# Mutations in an antibody Fv modelled against bacterial phosphoribosylglycinamide formyltransferase

Target, bacterial phosphoribosylglycinamide formyltransferase: MDPLEPLRAICLALPEVEERLSHGEPAWFVRGRRTFVMYADHHHDDRVACWCAAPPGAQGEMVAAEPDRFFRPPYVGHRGWLGVYLDVPVDWAEVRAVVREAYRTVAPKSLVARLEG

Starting Fv, numbered sequentially along each chain: VH: QVQLVQSGAEVKKPGSSVKVSCKASGGSFSKQDYSWVRQAPGQGLEWMGGIMIIFDITNYAQKFQGRVTITADESTSTAYMELSSLRSEDTAVYYCARESAVLNSATNVYGLVLDIWGQGTTVTVSS VL: QSALTQPASVSASPGQSITISCTGTSSDIGYGNFVSWYQQHPGKAPKLLIFDVSKRPSGVSHRFSGSKSGNTASLTISGLQAEDEADYYCASYTSSGKYVFGTGTKVTVL

Predicted complex (target, then binder):
Amino acid sequence: MDPLEPLRAICLALPEVEERLSHGEPAWFVRGRRTFVMYADHHHDDRVACWCAAPPGAQGEMVAAEPDRFFRPPYVGHRGWLGVYLDVPVDWAEVRAVVREAYRTVAPKSLVARLEG
Amino acid sequence: QVQLVQSGAEVKKPGSSVKVSCKASGGSFSKQDYSWVRQAPGQGLEWMGGIMIIFDITNYAQKFQGRVTITADESTSTAYMELSSLRSEDTAVYYCARESAVLNSATNVYGLVLDIWGQGTTVTVSS
Amino acid sequence: QSALTQPASVSASPGQSITISCTGTSSDIGYGNFVSWYQQHPGKAPKLLIFDVSKRPSGVSHRFSGSKSGNTASLTISGLQAEDEADYYCASYTSSGKYVFGTGTKVTVL
């Protein structure tokens, strides 16, 4: 199953999210300014994943708890971003929650309020 | 087989800028990441910065922050490094290198290694 | 960002073994298994010898081996040959998402 379509649907369901292709790979932006999810298809390896913004501490906790599903990506990992493998059996409710927290991490407070209301 | 071919030697005056190119062949250019490394005469290797092309993200060594700009042009499969406000201490050979990801499976953390190197570009800064 | 510490030079006779140390901190060498070693002959670009502390790329001689303990990595060259006369640099990916080289070691074959 192609994980891009469910991921895209999850991202685009959030307020004022835009998809942009960056060198052929989708990334999702809040108000066209702040990226919060990047799709990483065979980037440096044979894996399919997404890289998501995350609140402080989440990356370390999730990677330690479930290393078969989560990782610390290069380049942005030191900023606390969370890697999520999509080439294994995926819990899409969990991915939705991760993506919502990514959105909450980068979006203006007014948009976050719409998400909760 | 990725190959990296760099632009030719340059002689520059202090205060000017230099832009070195690194043309890649083989592989998918935008799915590759590149570092720039320099080496002053008789000195060691010094990492300047790198770029993840697919998302246009750069990391720079603190020493060069504010003077170095790393960019890429997908249409020509070429990475660039520009160093501004040159001084004699910037006389060096400048290398581009392809980054490859390395996974620490015990911690599930990715790191990087420089597995393919260009031939180097000599930049001489003299008054 | 401080360079990793290496001895300035090491020399030995053909057939002997040498070990080059590379000392850093918990944020670089001690951060993970992201240690690599590069060989550089005069006038040439560096060449990757060892990655992931101890792994050899295809085509690199079994005479090169790497190890790490704490904040110190080591490169061992066994059966020293004339073509091993070169400069050797360790390097590490760091916890801050940057890359750092060692100070370099000149190996002389006597």

All structures and binding effects described here were predicted by computation, and none was measured experimentally.

## CDR-H3 and the surface around target Phe71 and Tyr85

Design 1 combined heavy N108W with light G97T, and predicted binding was much weaker than at the start. Heavy Asn108, in CDR-H3, had hydrogen-bonded to the backbone of target Pro67 and Phe70 and rested against Pro67 and Phe71. Light Gly97, in CDR-L3, had only grazed target His78. The mutant could not be placed reliably, so crowding by tryptophan remained a conjecture.

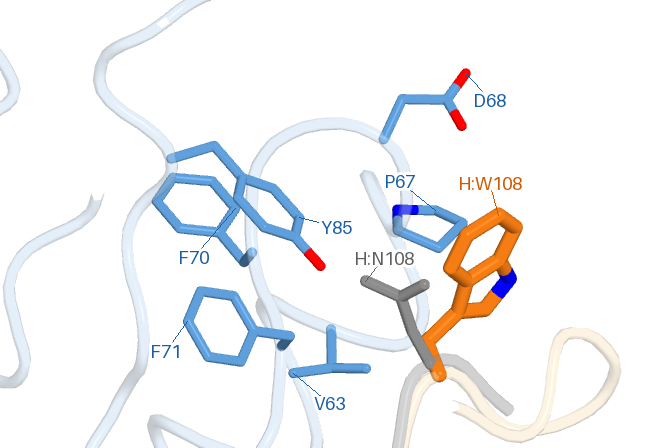
Heavy N108W near target Pro67, Phe70 and Phe71, with the old side chain gray, the new one orange and target residues blue. Here and below, any dashes link polar atoms that lie close in one sampled model; some don't hold up in repeat predictions, and the text doesn't count them.

In design 2, heavy I54V and N108G made predicted binding stronger, and this design became the incumbent. Val54, in CDR-H2, preserved isoleucine's backbone hydrogen bond to target Ser22 and its packing against Glu25 and His43. Gly108 retained only the main-chain hydrogen bond to target Arg72. The asparagine side chain thus appeared dispensable. Glycine may have eased the loop's fit, although neither mutation was tested alone.

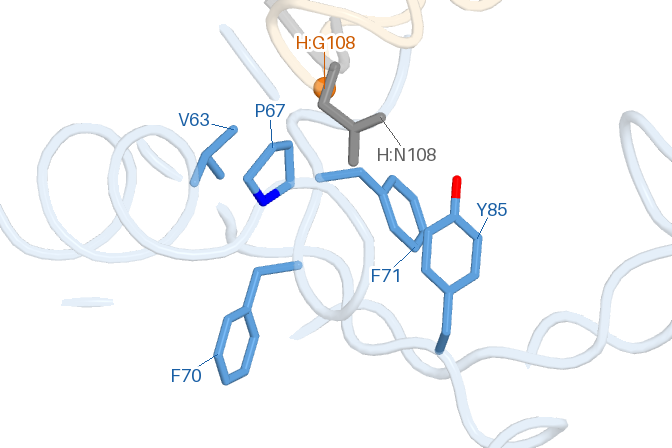
Heavy N108G near target Pro67, Phe70 and Phe71.

Design 3, heavy L103I, was predicted to be deleterious. Both isomers made only marginal contact with target Tyr85 from CDR-H3, so the contacts did not explain the loss.

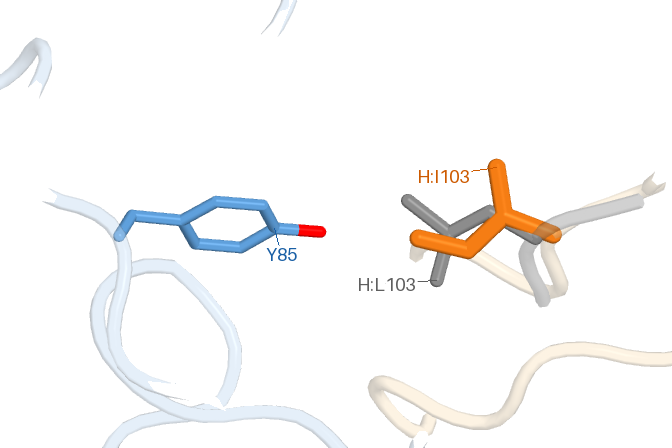
Heavy L103I near target Tyr85.

## Heavy-chain loops around target His23, Glu25 and Tyr75

Predicted binding was weaker for design 4, which carried heavy K31Q and D33Q in CDR-H1. Lys31 had formed a salt bridge with target Glu25 and a hydrogen bond to the Asp41 backbone, whereas Gln31 merely lay against His43. Gln33 still packed on target Tyr75 but lacked aspartate's hydrogen bond to His43, and heavy Phe55 lost contact with target Ala27. Uncharged glutamine cannot form a salt bridge, a plausible cost that could not be separated from the change at 33.

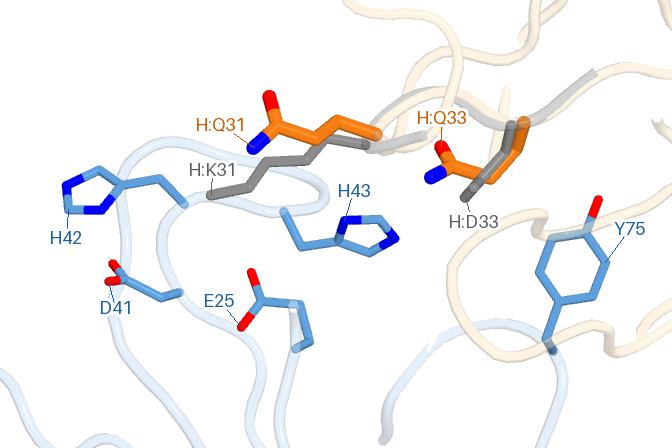
Heavy D33Q and K31Q near target Glu25, Asp41, His43 and Tyr75.

Heavy I53V with light P57A, design 5, was predicted to be neutral. In CDR-H2, Ile53 had packed against target His23, while the shorter valine engaged it through a backbone hydrogen bond. Light position 57, in CDR-L2, had no consistent target contact in either form.

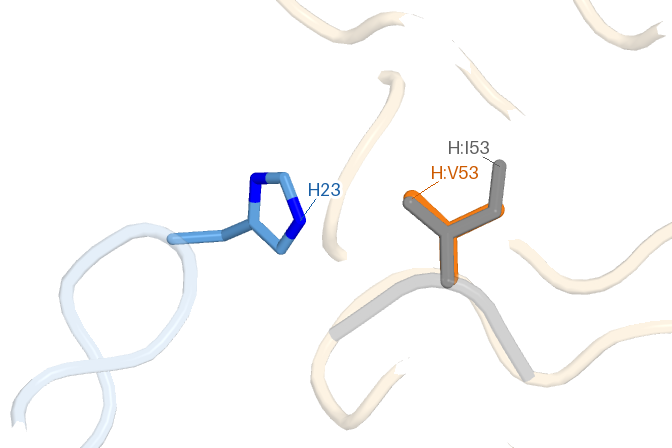
Heavy I53V near target His23.

Design 6 introduced heavy G50M, I51S and V109D and was predicted to be strongly deleterious. In CDR-H2, Met50 pressed against target Tyr75, which glycine had scarcely reached, and Ser51 lost isoleucine's backbone hydrogen bond to it. Heavy Asn59 stopped packing on Tyr75, and heavy Val54 traded packing on target His43 for Ser22. In CDR-H3, Asp109 lay against target Arg72 as valine had, with no salt bridge despite the opposite charges. A disturbed Tyr75 site was one possible cause.

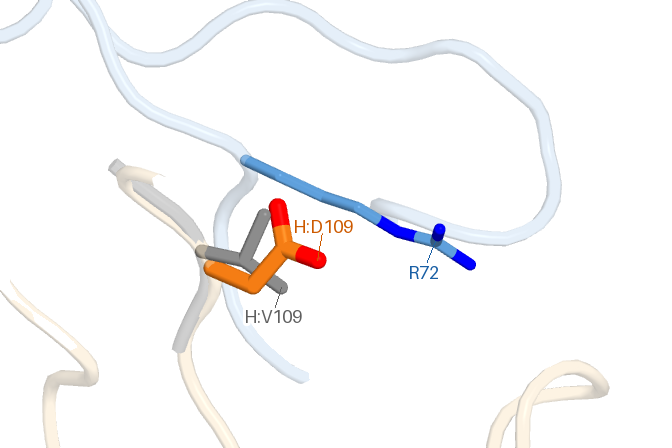
Heavy V109D near target Arg72.

With heavy I53L, N59S and Y110L in design 7, predicted binding was far weaker. In CDR-H3, Leu110 kept tyrosine's packing on target Phe71 and Pro74 and its main-chain bond to Arg72. Lacking a hydroxyl, however, it lost the hydrogen bonds to target Asp45 and Tyr85. Ser59 touched target Tyr75 without asparagine's bond to its backbone, and Leu53 exchanged packing on target His23 for a backbone bond. Heavy Asp33 stopped packing on Tyr75, while heavy Phe55 reached target Tyr39. The missing polar bonds probably mattered, though their separate costs were unresolved.

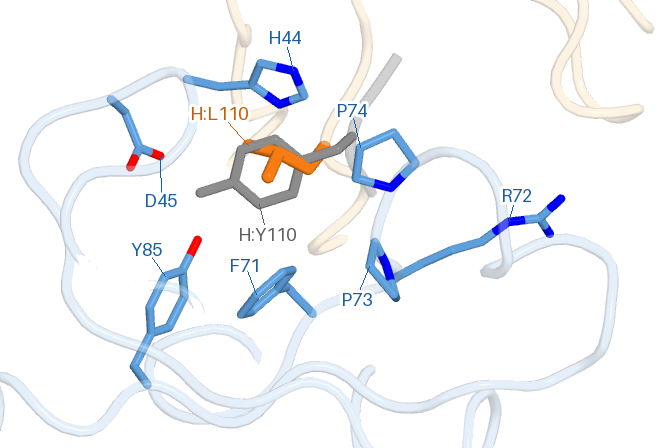
Heavy Y110L near target Asp45, Phe71, Arg72, Pro74 and Tyr85.

## The flanks of CDR-H3 and the target His23 loop

Design 8, heavy L114I, was predicted to be beneficial and replaced the incumbent. Neither residue at this CDR-H3 position made steady contact with the target. Elsewhere, heavy Asp33 lost its hydrogen bond to target His43 and heavy Glu99 its packing on Tyr75. The contacts therefore did not account for the gain, which may have arisen from the way isoleucine supported the loop.

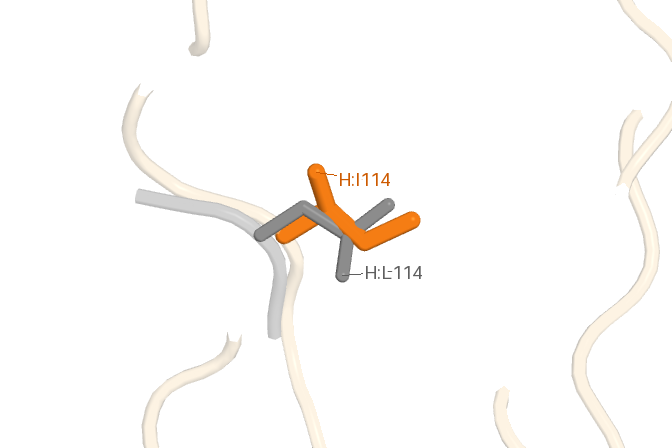
Heavy L114I, with no target residue close enough to be drawn.

Heavy Y34D and I53M left predicted binding essentially unchanged in design 9. Asp34, in CDR-H1, gave up tyrosine's faint contact with target Tyr75, and Met53 no longer engaged target His23. Tyr75 also lost its contacts with heavy Ile51, heavy Ile57 and light Tyr93. Heavy Asp33 gained hydrogen bonds to target His43 and Tyr75, which may have compensated.

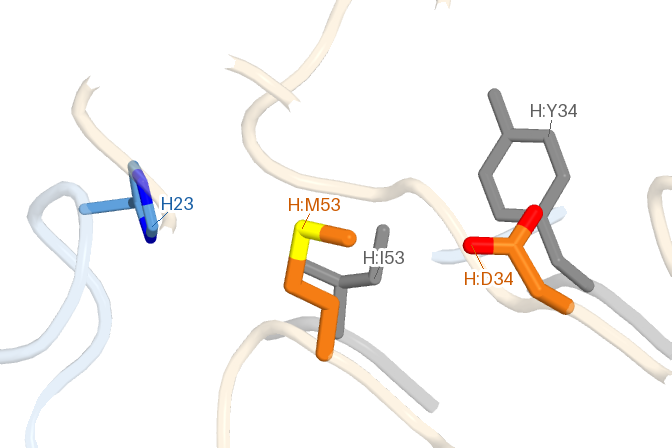
Heavy I53M and Y34D, with target His23.

Design 10 carried heavy S105L, and predicted binding was weaker. At this CDR-H3 position, serine and leucine alike only skimmed target Pro67, while heavy Glu99 regained its packing on target Tyr75. The contacts offered no clear cause, but leaving a hydrophobic side chain largely unburied may have been unfavorable.

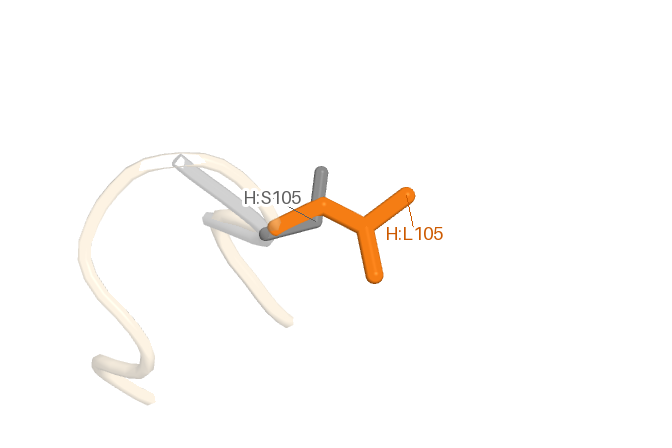
Heavy S105L, with no target residue close enough to be drawn.

Design 11 joined heavy I53V to light P57A and S96G and was predicted to be neutral. Val53 kept the backbone hydrogen bond to target His23 without isoleucine's packing. Light Ala57 stayed clear of the target, and light Gly96, in CDR-L3, brushed target His78 as serine had. Heavy Asp33 and Glu99 recovered their contacts with target His43 and Tyr75, respectively.

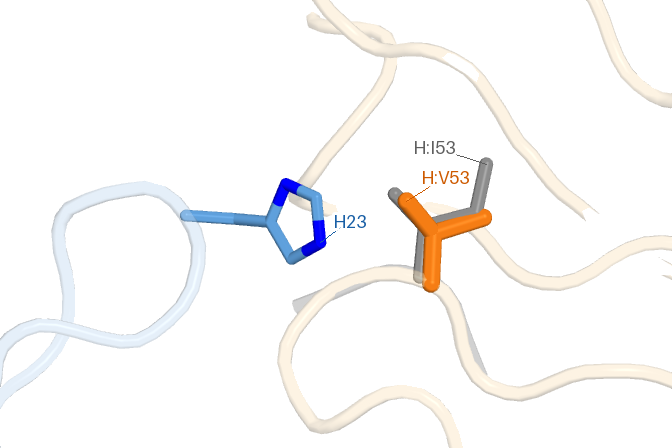
Heavy I53V near target His23.

Heavy I53T alone, design 12, was also predicted to be neutral. Threonine held the backbone bond to target His23 but did not pack against it, and target Tyr75 lost contact with heavy Ile57 and light Tyr93. This isolated mutation suggested that position 53 did not need a hydrophobic side chain.

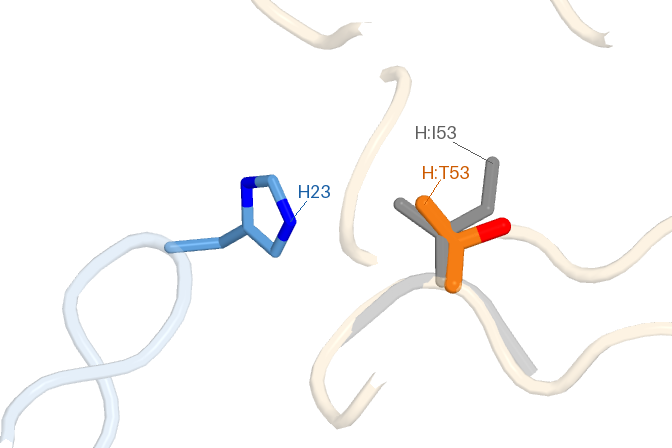
Heavy I53T near target His23.

In design 13, heavy D56T and light S96W made no appreciable difference to predicted binding. The slight contact of heavy position 56, in CDR-H2, shifted from target Ser22 to His23. Light Trp96, despite its bulk, still only grazed target His78, and light Tyr93 lost its bond to the target Tyr75 backbone. Both mutated positions appeared peripheral.

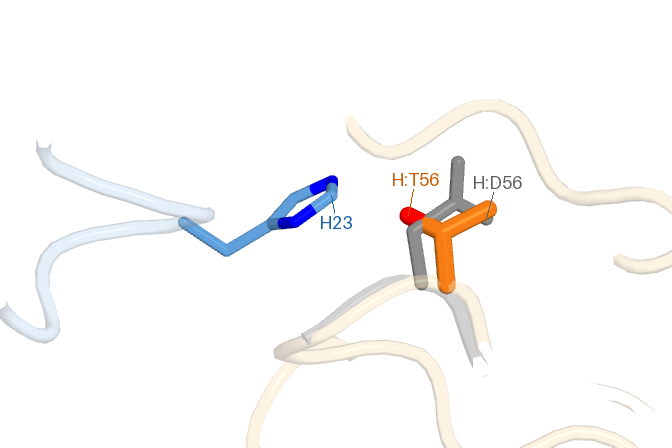
Heavy D56T near target His23.

## The target Arg72–His78 segment and its surroundings

Design 14 combined heavy N104D with light Y31F and G97S; predicted binding was stronger, and it became the incumbent. Light Ser97 packed against target Tyr75 and His78 and hydrogen-bonded to His78, which glycine had hardly reached. Light Phe31, in CDR-L1, replaced tyrosine's hydrogen bond to target Arg72 with packing. Heavy position 104, in CDR-H3, remained without steady contact. Heavy Glu99 regained packing on Tyr75, while heavy Phe55 lost it on target Ser22. Serine's small, polar side chain offered the most visible explanation, but it was never isolated, and threonine at this position had been part of the much weaker design 1.

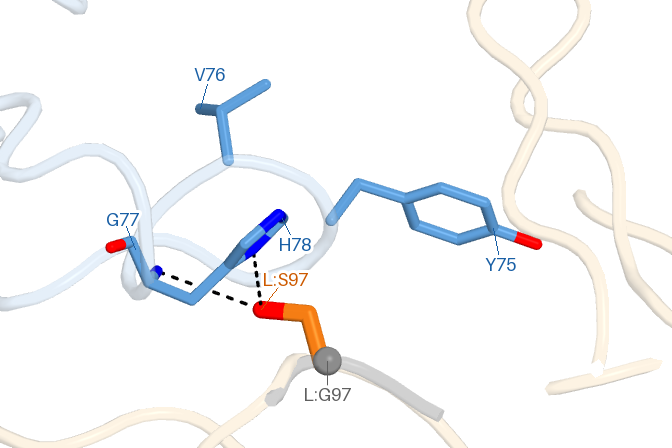
Light G97S near target Tyr75, Val76, Gly77 and His78.

Heavy I53A, I57L and V109A, design 15, were together predicted to be neutral. Ala53 lost contact with target His23. Leu57 reproduced isoleucine's hydrophobic packing on target Met38, Tyr75 and Val76, and Ala109 still touched target Arg72. Heavy Asp33 exchanged packing on Tyr75 for a bond to target His43, and the hydrogen bond to target Ser22 passed from heavy Val54 to heavy framework Glu74.

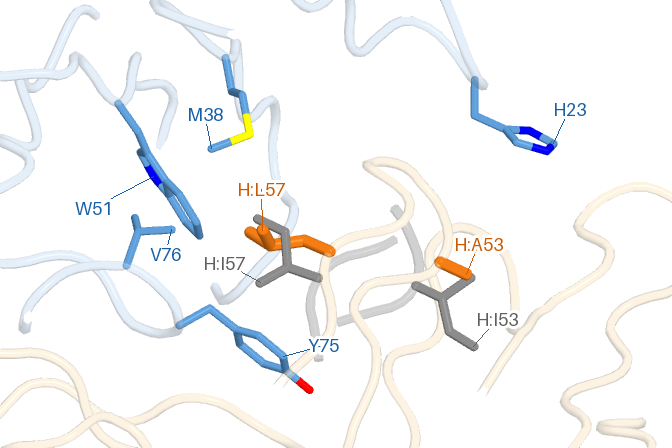
Heavy I57L and I53A near target His23, Met38, Tyr75 and Val76.

Predicted binding was about the same for design 16, heavy L103V. Valine, like leucine, made marginal contact with target Tyr85, while heavy Met52 gained packing on target His44 and heavy Tyr110 on Tyr85. Because valine is also β-branched, branching alone was unlikely to explain the predicted loss with isoleucine in design 3, although the backgrounds differed.

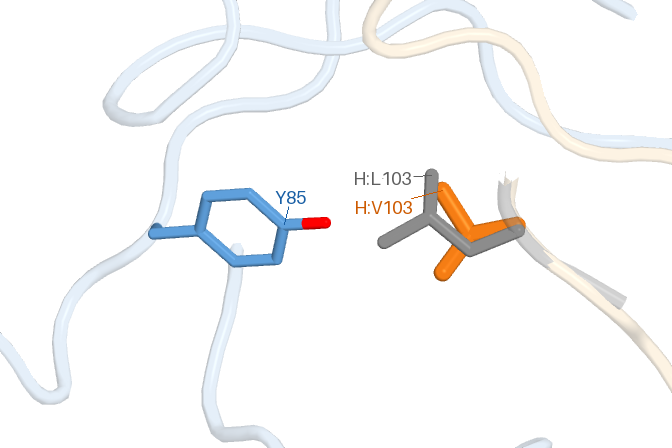
Heavy L103V near target Tyr85.

Design 17, with heavy L103A and G108P and light S96N, was predicted to be severely deleterious. Heavy Ala103 lost the faint contact with target Tyr85, and light Asn96, like serine, barely reached target His78. Heavy Pro108 kept the main-chain bond to target Arg72 and added packing on Val63, Pro67 and Phe71. Proline restricts backbone geometry, so loop strain may have outweighed that packing, but the accompanying mutations could also have contributed.

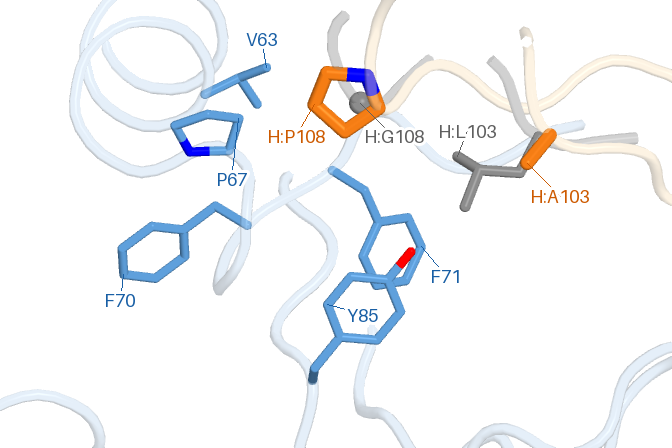
Heavy G108P and L103A near target Val63, Pro67, Phe71 and Tyr85.

## The assembled interface

Design 14 was the best overall, carrying heavy I54V, N104D, N108G and L114I with light Y31F and G97S. Its predicted binding was far stronger than that of the starting Fv, and its interface was modelled with confidence.

Sequence of design 14: VH: QVQLVQSGAEVKKPGSSVKVSCKASGGSFSKQDYSWVRQAPGQGLEWMGGIMIVFDITNYAQKFQGRVTITADESTSTAYMELSSLRSEDTAVYYCARESAVLDSATGVYGLVIDIWGQGTTVTVSS VL: QSALTQPASVSASPGQSITISCTGTSSDIGFGNFVSWYQQHPGKAPKLLIFDVSKRPSGVSHRFSGSKSGNTASLTISGLQAEDEADYYCASYTSSSKYVFGTGTKVTVL

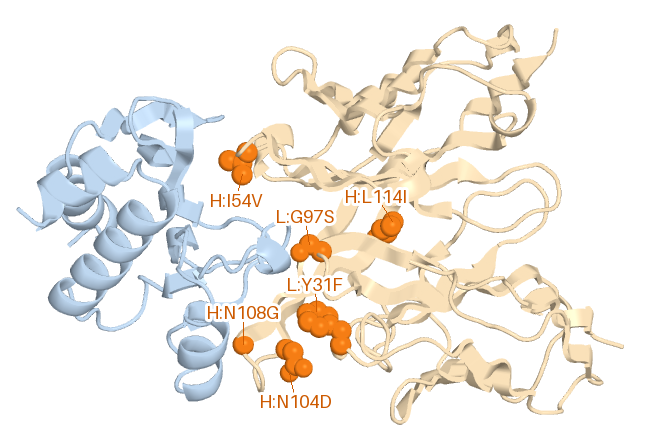
The whole final complex, with the target pale blue, the binder pale orange and side chains that differ from the start as orange spheres.

## What the predictions favored against this target

The predictions favored a binder that enclosed target Tyr75 with both hydrophobic and polar groups. Heavy Met52, Ile57 and Leu112 supplied packing, while heavy Asn59, heavy Glu99, the heavy Ile51 backbone and light Tyr93 supplied hydrogen bonds. Heavy Tyr110 paired an aromatic ring against target Phe71 and Pro74 with a hydroxyl for Asp45 and Tyr85. Heavy Lys31 provided a positive charge for target Glu25, and heavy Asp33 a hydrogen-bond acceptor near His43 and His44. Heavy Val54 and Phe55 packed against the target's Glu25 region.

The preferred combinations placed glycine at heavy 108, a small hydrogen-bonding serine at light 97 and phenylalanine at light 31, beside target Arg72. Only isoleucine at heavy 114 was shown to be a predicted gain on its own, and it made no steady target contact. Heavy 53 and light 96 tolerated varied side chains.

The predictions argued against isoleucine at heavy 103 and leucine at heavy 105. On the less certain evidence of combined mutations, they also disfavored tryptophan or proline at heavy 108, glutamines at heavy 31 and 33, remodelling heavy 50 and 51 beside target Tyr75, and removing the hydrogen-bonding groups of heavy Asn59 and Tyr110.